Engineer: The binder covers a helical surface of a Paenibacillus HEAT repeat domain-containing protein, where aromatic side chains sit among charged ones.

The target is MDLMHLEQALVSGSQDEASAAISEVSRCNNKEVALILIYHLKNTENKILRNEIALALSDIRDPAAVEPIIDLLKNPKTLGSRGSLLYALRPFDYSSHLELLIDFVINGNFEVRHEANYLLQQLDIRIPENLINKIKKSIDDYEDRIDLLLETLSQFENEK

The starting 66-residue minibinder is MTIEEKILFLVYEAEDPREALEELRRLQEEYKKKGSTPEDQEIAVELKAAIKRAKDKIEELEEAAQ

This is the structural model for those sequences.
């Protein structure tokens, strides 16, 4: 793959042209391909392209992709489109980001919760006690919310 | 059920992951043929990602059965 062609497809190509160029380069472990992909991962406003680039970086397995993907997961612009970003972390060492993943299990939407939980389950490490306590506190908070919802529901379903 | 909700159900909640993969591939072919709107293109990319996850799940189950 010509690196100039990859950049041109990412900058000015149609969605199909960009996707094809990304697919072609995802087969190789080339540092300059990874650097181009990371630059566009960070800078594109096209969420479809961003997610395809993340999947390609995951296939390439260059560990330089980890922190850019983590930074995107923290960025408000990716709300609603984080599933592929989380999935892309699977082949990498994300063990330094436990609290972020736990926050996603606690507060994320359906896709985010499930993928973050999968990532946590793959770690063969001891979870720090403060993070265990954070999970326990969240369970207590959700149980209180459930109790209040049951009271609310009971008020509307009961006949007086 | 929206197409997005159906995709997520197939990836995370379906009881038979091989049947789920077959359905995801069928949907992917359907949306490749449609392919005309930005919304259809977005769904096609989501299906590509979903297929990767379904394949990973099948591989895990096969390893666990050994």
């Amino acid at each position: 793959m010509d690196l100039m062609h990859l950049e041109q497809a990412l900058v000015s190509g149609s969605q199909d042209e960009a996707s094809a160029a990304i697919s072609e380069v995802s087969r190789c472990n080339n540092k300059e391909v990874a650097l181009i992909l990371i630059y566009h991962l960070k800078n594109t406003e096209n969420k479809i392209l961003r997610n395809e680039i993340a999947l390609a970086l995951s296939d390439i397995r260059d560990p330089a992709a980890v922190e850019p993907i983590i930074d995107l997961l923290k960025n408000p612009k990716t709300l609603g489109s984080r599933g592929s970003l989380l999935y892309a972390l699977r082949p990498f060492d994300y063990s330094s980001h436990l609290e972020l993943l736990i926050d996603f299990v606690i507060n994320g939407n359906f896709e985010v919760r499930h993928e973050a939980n999968y990532l946590l389950q793959q770690l063969d490490i001891r979870i720090p006690e403060n993070l265990i306590n954070k999970i326990k506190k969240s369970i207590d908070d959700y149980e209180d919310r459930i109790d209040l919802l049951l009271e609310t529901l009971s008020q509307f379903e009961n006949e007086k | 059920m929206t197409i997005e909700e159906k995709i997520l159900f197939l990836v995370y909640e379906a009881e038979d992951p091989r049947e789920a993969l077959e359905e995801l591939r069928r949907l992917q072919e359907e949306y490749k043929k449609k392919g005309s709107t930005p919304e259809d293109q977005e769904i096609a990319v989501e299906l590509k990602a979903a297929i990767k996850r379904a394949k990973d799940k099948i591989e895990e189950l096969e390893e666990a059965a050994q």

Analyst: Its first helix meets target Phe110 and His114, while its third runs from target Ile48 past Tyr87 to Tyr118. All structures and outcomes here are a model's predictions, not laboratory measurements.

Engineer: With glutamate 13 to phenylalanine, arginine 53 to tyrosine and glutamate 60 to arginine, does the binder hold on more tightly?

Analyst: Seemingly not; its predicted grip loosens greatly. The original residues touch target Phe110, Tyr87, Glu111 and Tyr118. The variant cannot be placed reliably, so no single substitution can be blamed.

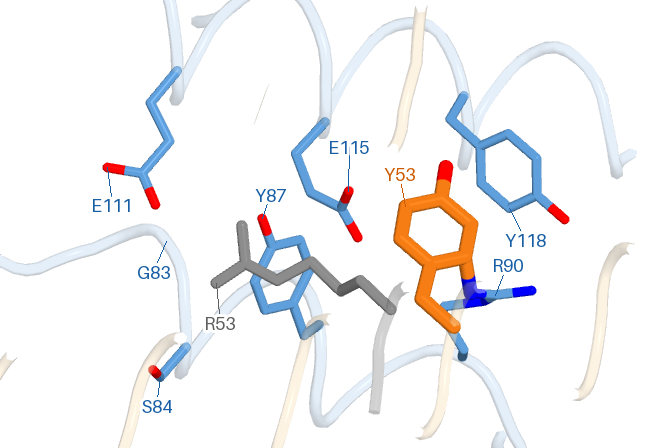
Arginine 53 to tyrosine near target Tyr87 and Glu111, with the old side chain gray, the new orange and the target blue. Dashes in these pictures mark polar contacts in a single prediction; a bond that most other predictions lack is treated as absent in the text.

Engineer: Are lysine 6 to tyrosine and phenylalanine 9 to tyrosine likely to reinforce the interaction?

Analyst: Yes, it is predicted to strengthen, making this the running best. Neither first-helix position steadily touches the target, before or after. Binder Ala49 now meets target Leu55, but the contacts don't really explain the gain.

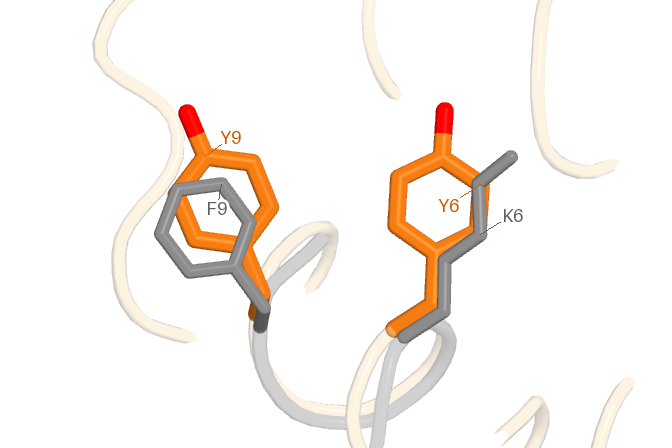
Lysine 6 to tyrosine and phenylalanine 9 to tyrosine, with no target residue close enough to draw.

Engineer: Which way do leucine 8 to glutamine, alanine 49 to histidine and arginine 53 to valine shift affinity?

Analyst: Upward, by prediction, and all three carry forward. Where alanine reached only target Leu55, histidine also fits against Gly83, Ser84 and Tyr87 and hydrogen-bonds to Glu111 and Glu115, apparently filling a polar hollow. Valine gives up arginine's salt bridge to target Glu111 but keeps Tyr87 and removes a positive charge beside Arg90. Glutamine retains target Phe110.

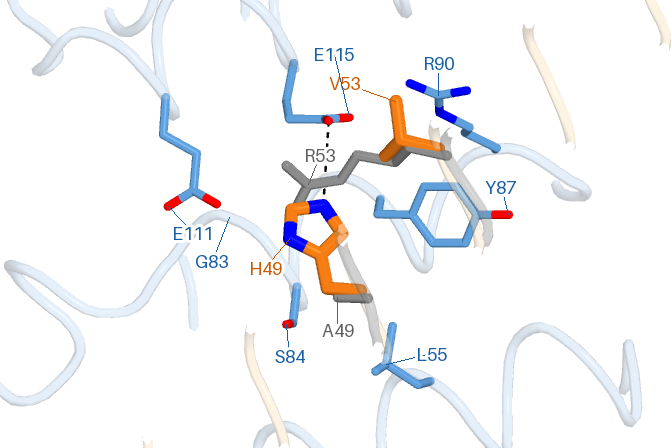
Alanine 49 to histidine and arginine 53 to valine near target Ser84, Tyr87 and Glu111.

Engineer: How do glutamine 8 to methionine, glutamate 46 to lysine and aspartate 56 to glutamate rank against the running best?

Analyst: The running best is predicted to bind more strongly. Methionine adds contact with target Glu111, and lysine forms a salt bridge to it. However, the longer acid at 56 stops packing on target Tyr87, despite keeping its polar bonds, and binder His49 loses target Glu115. Those losses may outweigh the gains.

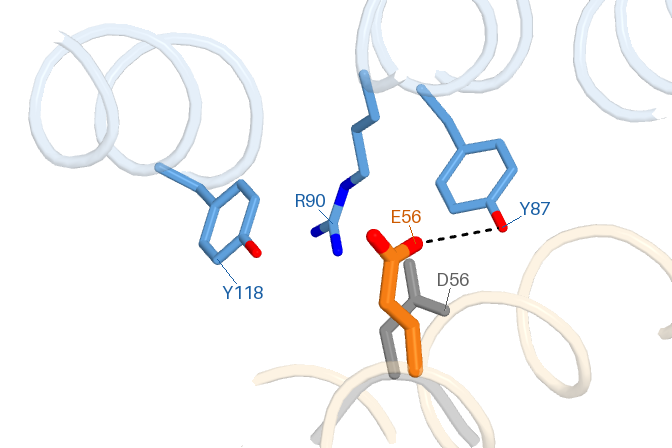
Aspartate 56 to glutamate near target Tyr87 and Arg90.

Engineer: Is binding impaired by valine 11 to alanine with glutamate 46 to lysine?

Analyst: Not at all; predicted binding improves, and this becomes the running best. Position 11 stays out of steady contact. On the third helix, lysine turns repulsion from target Glu111 into a salt bridge, a plausible though unisolated cause. Binder His49 also trades its hydrogen bond to target Glu115 for one to Ser84.

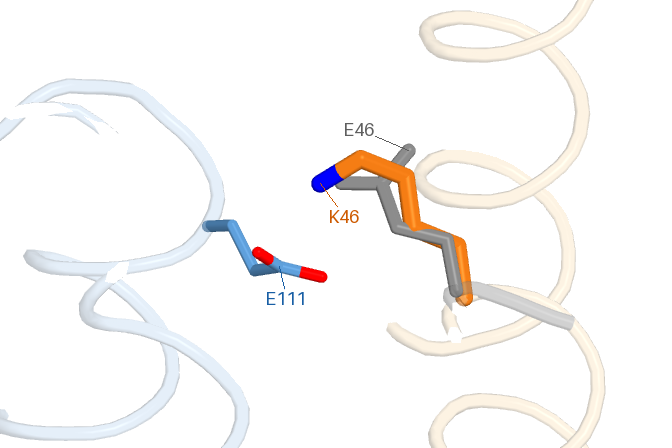
Glutamate 46 to lysine beside target Glu111.

Engineer: Do glutamate 13 to leucine and glutamine 41 to phenylalanine tighten the hold?

Analyst: Seemingly not; the modelled grip stays similar, so the running best stands. Leucine still touches target Phe110, and phenylalanine still touches Gln15 and Ile48, so the greasier side chains find no new partners. Binder Lys46 loses its salt bridge, while Lys48 gains a hydrogen bond to target Ser23.

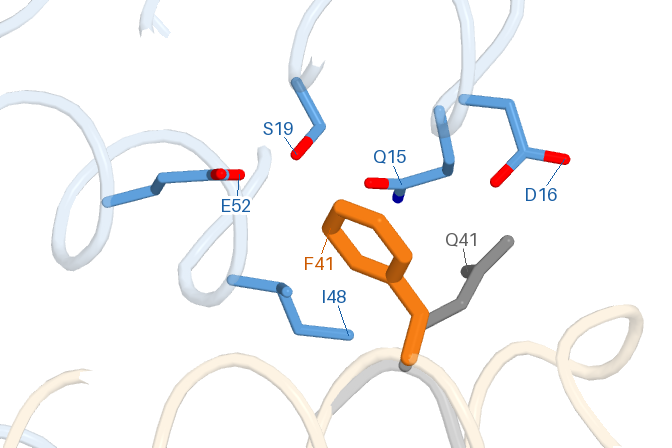
Glutamine 41 to phenylalanine near target Gln15 and Ile48.

Engineer: Would tyrosine 12 to proline and glutamate 60 to glutamine reinforce the interaction?

Analyst: No, it is likely to be severely undermined. Tyrosine lies against target Phe110 and His114 and hydrogen-bonds to Glu115. Proline loses all that and may distort the first helix, since binder Gln8 and Glu13 also let go. Glutamine keeps the contacts with target Tyr118, so proline is the likelier cause.

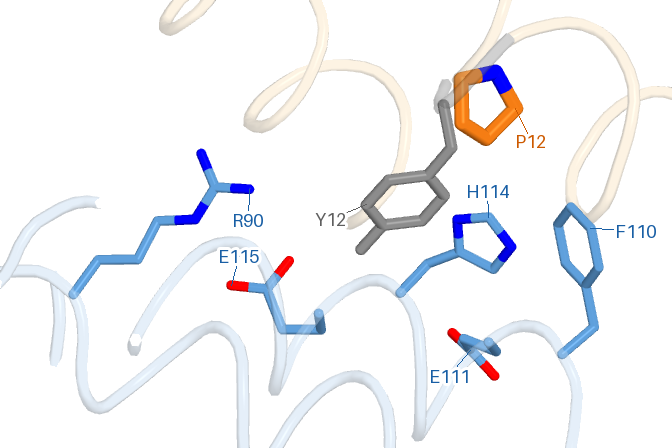
Tyrosine 12 to proline near target Phe110, His114 and Glu115.

Engineer: Where does affinity go with lysine 52 to tyrosine and glutamate 60 to leucine?

Analyst: Sharply downward, in the prediction. Tyrosine keeps lysine's packing on target Leu55 and Tyr87, but replaces the salt bridge to Asp59 with a hydrogen bond. Leucine touches target Tyr118 but cannot hydrogen-bond to it. Packing alone seems a poor replacement for these polar pairings.

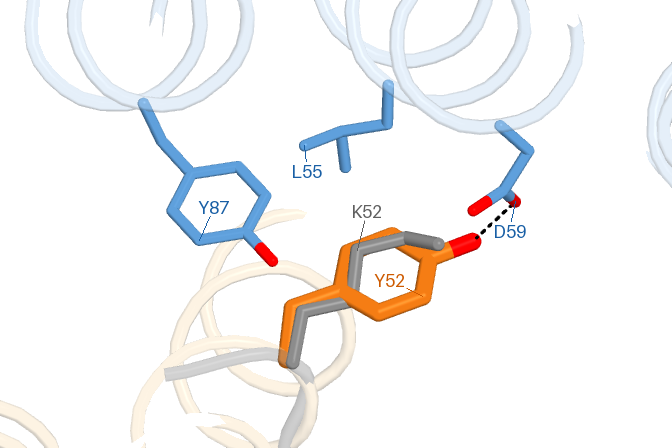
Lysine 52 to tyrosine near target Leu55, Asp59 and Tyr87.

Engineer: Which binds more strongly, the running best or a design with valine 53 to leucine and glutamate 60 to glutamine?

Analyst: The running best appears stronger in the model. Leucine still meets target Tyr87, but its bulk may nudge the helix, as binder Lys46 loses its salt bridge. Glutamine keeps the hydrogen bond to target Tyr118 without the packing.

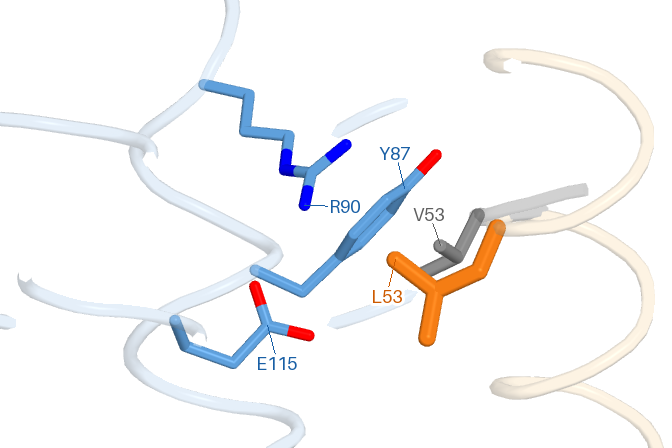
Valine 53 to leucine near target Tyr87 and Arg90.

Engineer: Do histidine 49 to alanine and lysine 52 to arginine impair binding?

Analyst: Yes, predicted binding suffers. Arginine reproduces lysine's contacts, including the salt bridge to target Asp59. Alanine keeps only target Leu55, abandoning histidine's packing in the hollow and its hydrogen bonds to Ser84 and Glu111, which probably explains the decline.

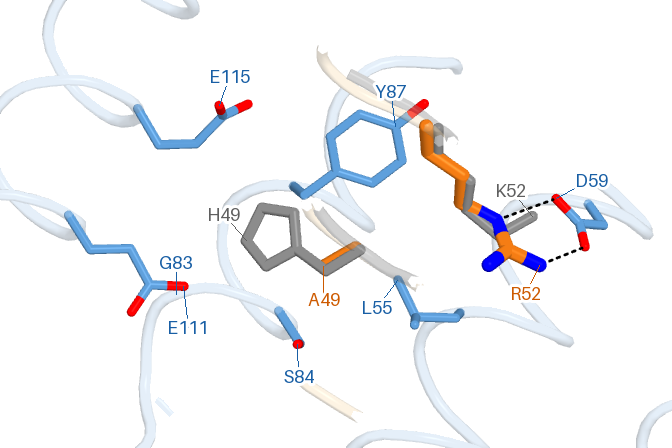
Histidine 49 to alanine and lysine 52 to arginine near target Leu55, Asp59, Ser84 and Glu111.

Engineer: Is the grip tighter with glutamine 41 to asparagine and aspartate 56 to lysine?

Analyst: Seemingly not; it is predicted to be far looser. Asparagine preserves the contacts with target Gln15 and Ile48. Aspartate hydrogen-bonds to target Tyr87 and pairs with Arg90, whereas lysine only grazes Arg90 and Tyr118. A positive charge probably fits badly beside that arginine.

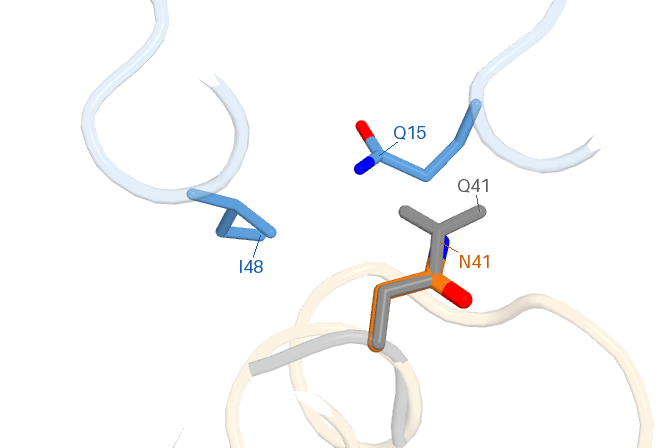
Glutamine 41 to asparagine near target Gln15 and Ile48.

Engineer: Is the interaction reinforced by tyrosine 12 to histidine and valine 53 to alanine?

Analyst: No, it is expected to weaken greatly. Histidine retains target His114 and Glu115 but misses Phe110, and alanine offers target Tyr87 less surface. Binder His49 also switches its hydrogen bond from target Glu111 to Glu115. New hydrogen bonds elsewhere apparently cannot compensate for the smaller side chains.

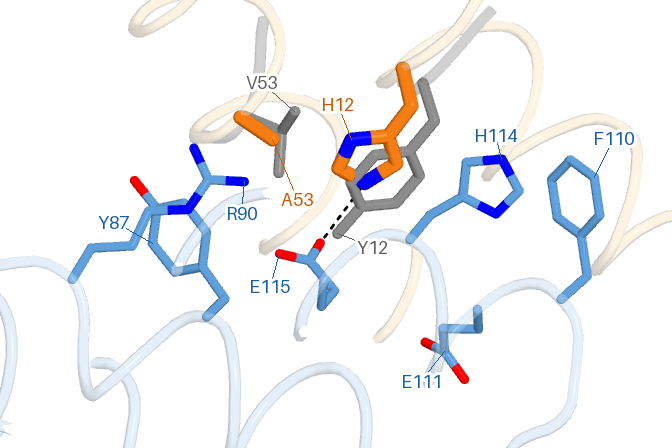
Tyrosine 12 to histidine and valine 53 to alanine near target Tyr87, Phe110 and Glu115.

Engineer: In which direction do glutamine 8 to asparagine and valine 53 to isoleucine move affinity?

Analyst: Downward; affinity likely drops. In the running best, binder Gln8 reaches target Phe110 and Glu111, but the shorter asparagine reaches only Phe110. Isoleucine keeps target Tyr87, while binder His49 stops packing on Glu111. Either substitution could be responsible.

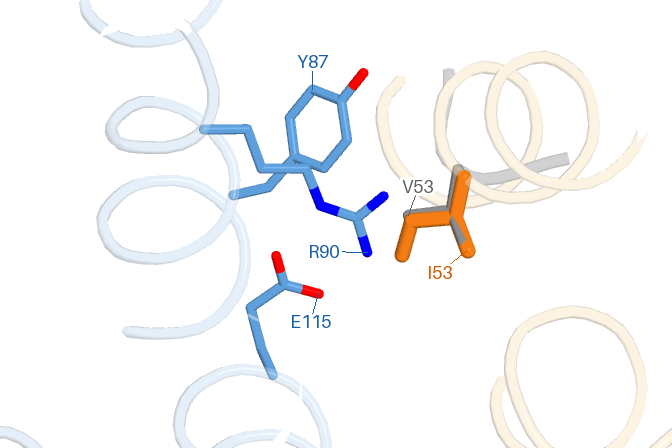
Valine 53 to isoleucine near target Tyr87 and Glu115.

Engineer: How does a design with aspartate 56 to asparagine and glutamate 60 to tryptophan compare with the running best?

Analyst: The running best is predicted to be far stronger. Neutral asparagine loses target Arg90 and Tyr87, hydrogen-bonding to Tyr118 instead. Tryptophan makes no lasting contact where glutamate held Tyr118. Removing both acids seems to loosen this end of the third helix.

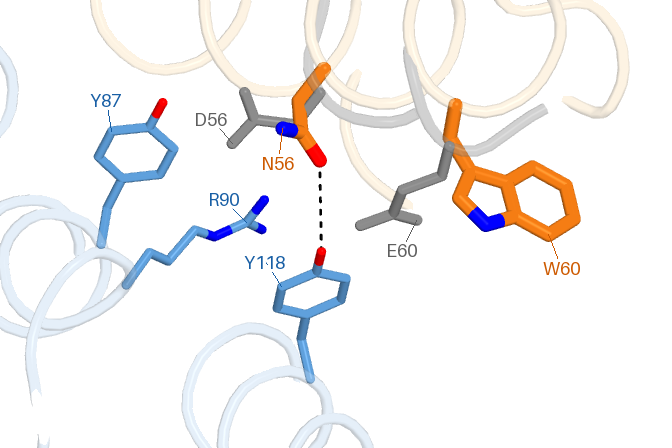
Aspartate 56 to asparagine and glutamate 60 to tryptophan near target Tyr87, Arg90 and Tyr118.

Engineer: Does binding suffer with lysine 48 to arginine and valine 53 to glutamate?

Analyst: Yes, heavily, according to the prediction. Arginine leaves lysine's partners, target Ser19 and Glu52, for Leu55 and Asp59. Glutamate pairs with target Arg90 but gives up Tyr87 and sits near the like-charged Glu115. With opposite charges flanking it, position 53 may be best left neutral.

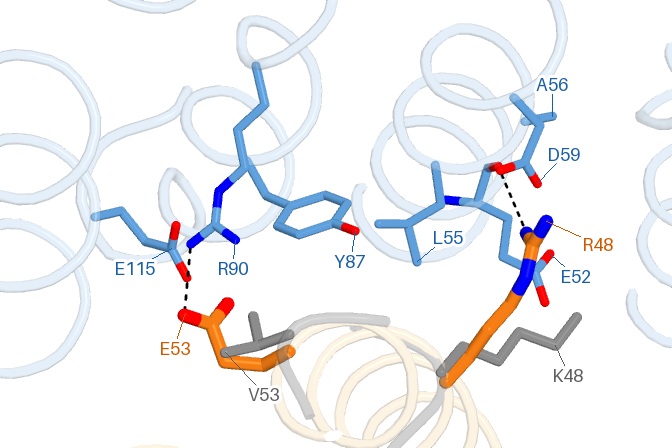
Lysine 48 to arginine and valine 53 to glutamate near target Glu52, Asp59, Arg90 and Glu115.

Engineer: Do glutamate 13 to methionine and valine 53 to isoleucine give a firmer hold?

Analyst: Seemingly not; the predicted grip loosens. The residues still touch target Phe110 and Tyr87 respectively, so the contacts don't explain it. Both designs with isoleucine at 53 fare worse, hinting at a size limit, though neither changes it alone.

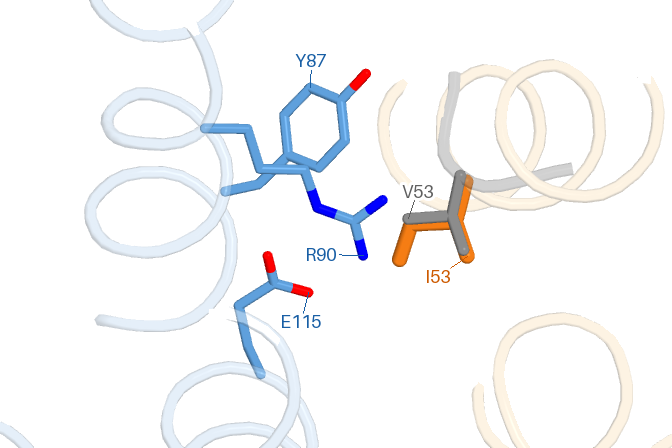
Valine 53 to isoleucine beside target Tyr87 and Arg90.

Engineer: Are proline 38 to glutamate and glutamate 63 to arginine likely to reinforce the interaction?

Analyst: No, it is likely left much as is, and neither is kept. Either residue at 38 only brushes target Ile48, and neither at 63 makes steady contact. These ends of the third helix seem peripheral.

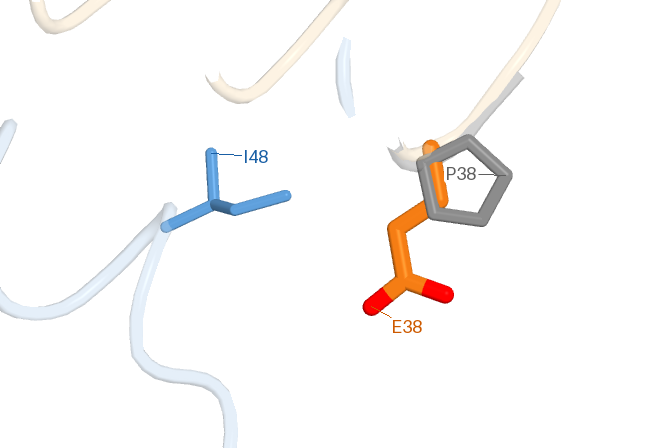
Proline 38 to glutamate near target Ile48.

Engineer: Which design comes out best overall?

Analyst: The one carrying Tyr6, Gln8, Tyr9, Ala11, Lys46, His49 and Val53. It has a confidently modelled interface and is predicted to bind far better than the start.

Its sequence is MTIEEYIQYLAYEAEDPREALEELRRLQEEYKKKGSTPEDQEIAVKLKHAIKVAKDKIEELEEAAQ

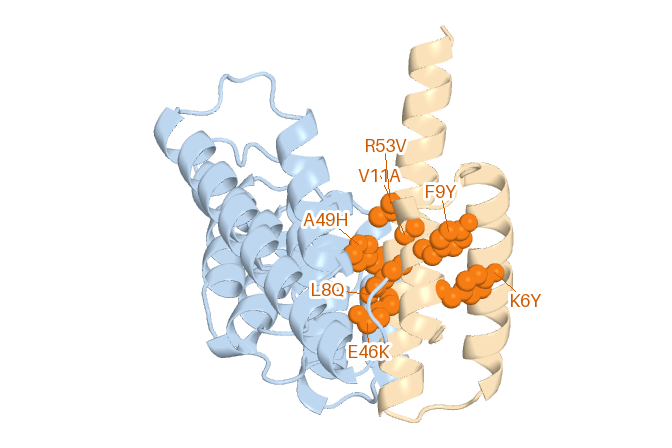
The final complex, with the target pale blue, the binder pale orange and side chains that differ from the start as orange spheres.

Engineer: What does this target want from a binder?

Analyst: Substitutions come in groups, so individual preferences are inferences. On the third helix, the predictions favor histidine at 49 for the hollow by target Ser84 and Glu111, and a compact, neutral valine at 53 against Tyr87. Around them, they favor matched charges: binder Lys46, Lys48, Lys52 and Asp56 facing target Glu111, Glu52, Asp59 and Arg90 respectively. Binder Glu60 hydrogen-bonds to target Tyr118, and binder Glu42 pairs with target Lys47. On the first helix, they favor tyrosine at 12, spanning target Phe110, His114 and Glu115, supported by binder Gln8.

They disfavor proline or a smaller ring at 12, shrinking 49, resizing or charging 53, lengthening or removing the acid at 56, and trading the polar bonds at 52 and 60 for bulk.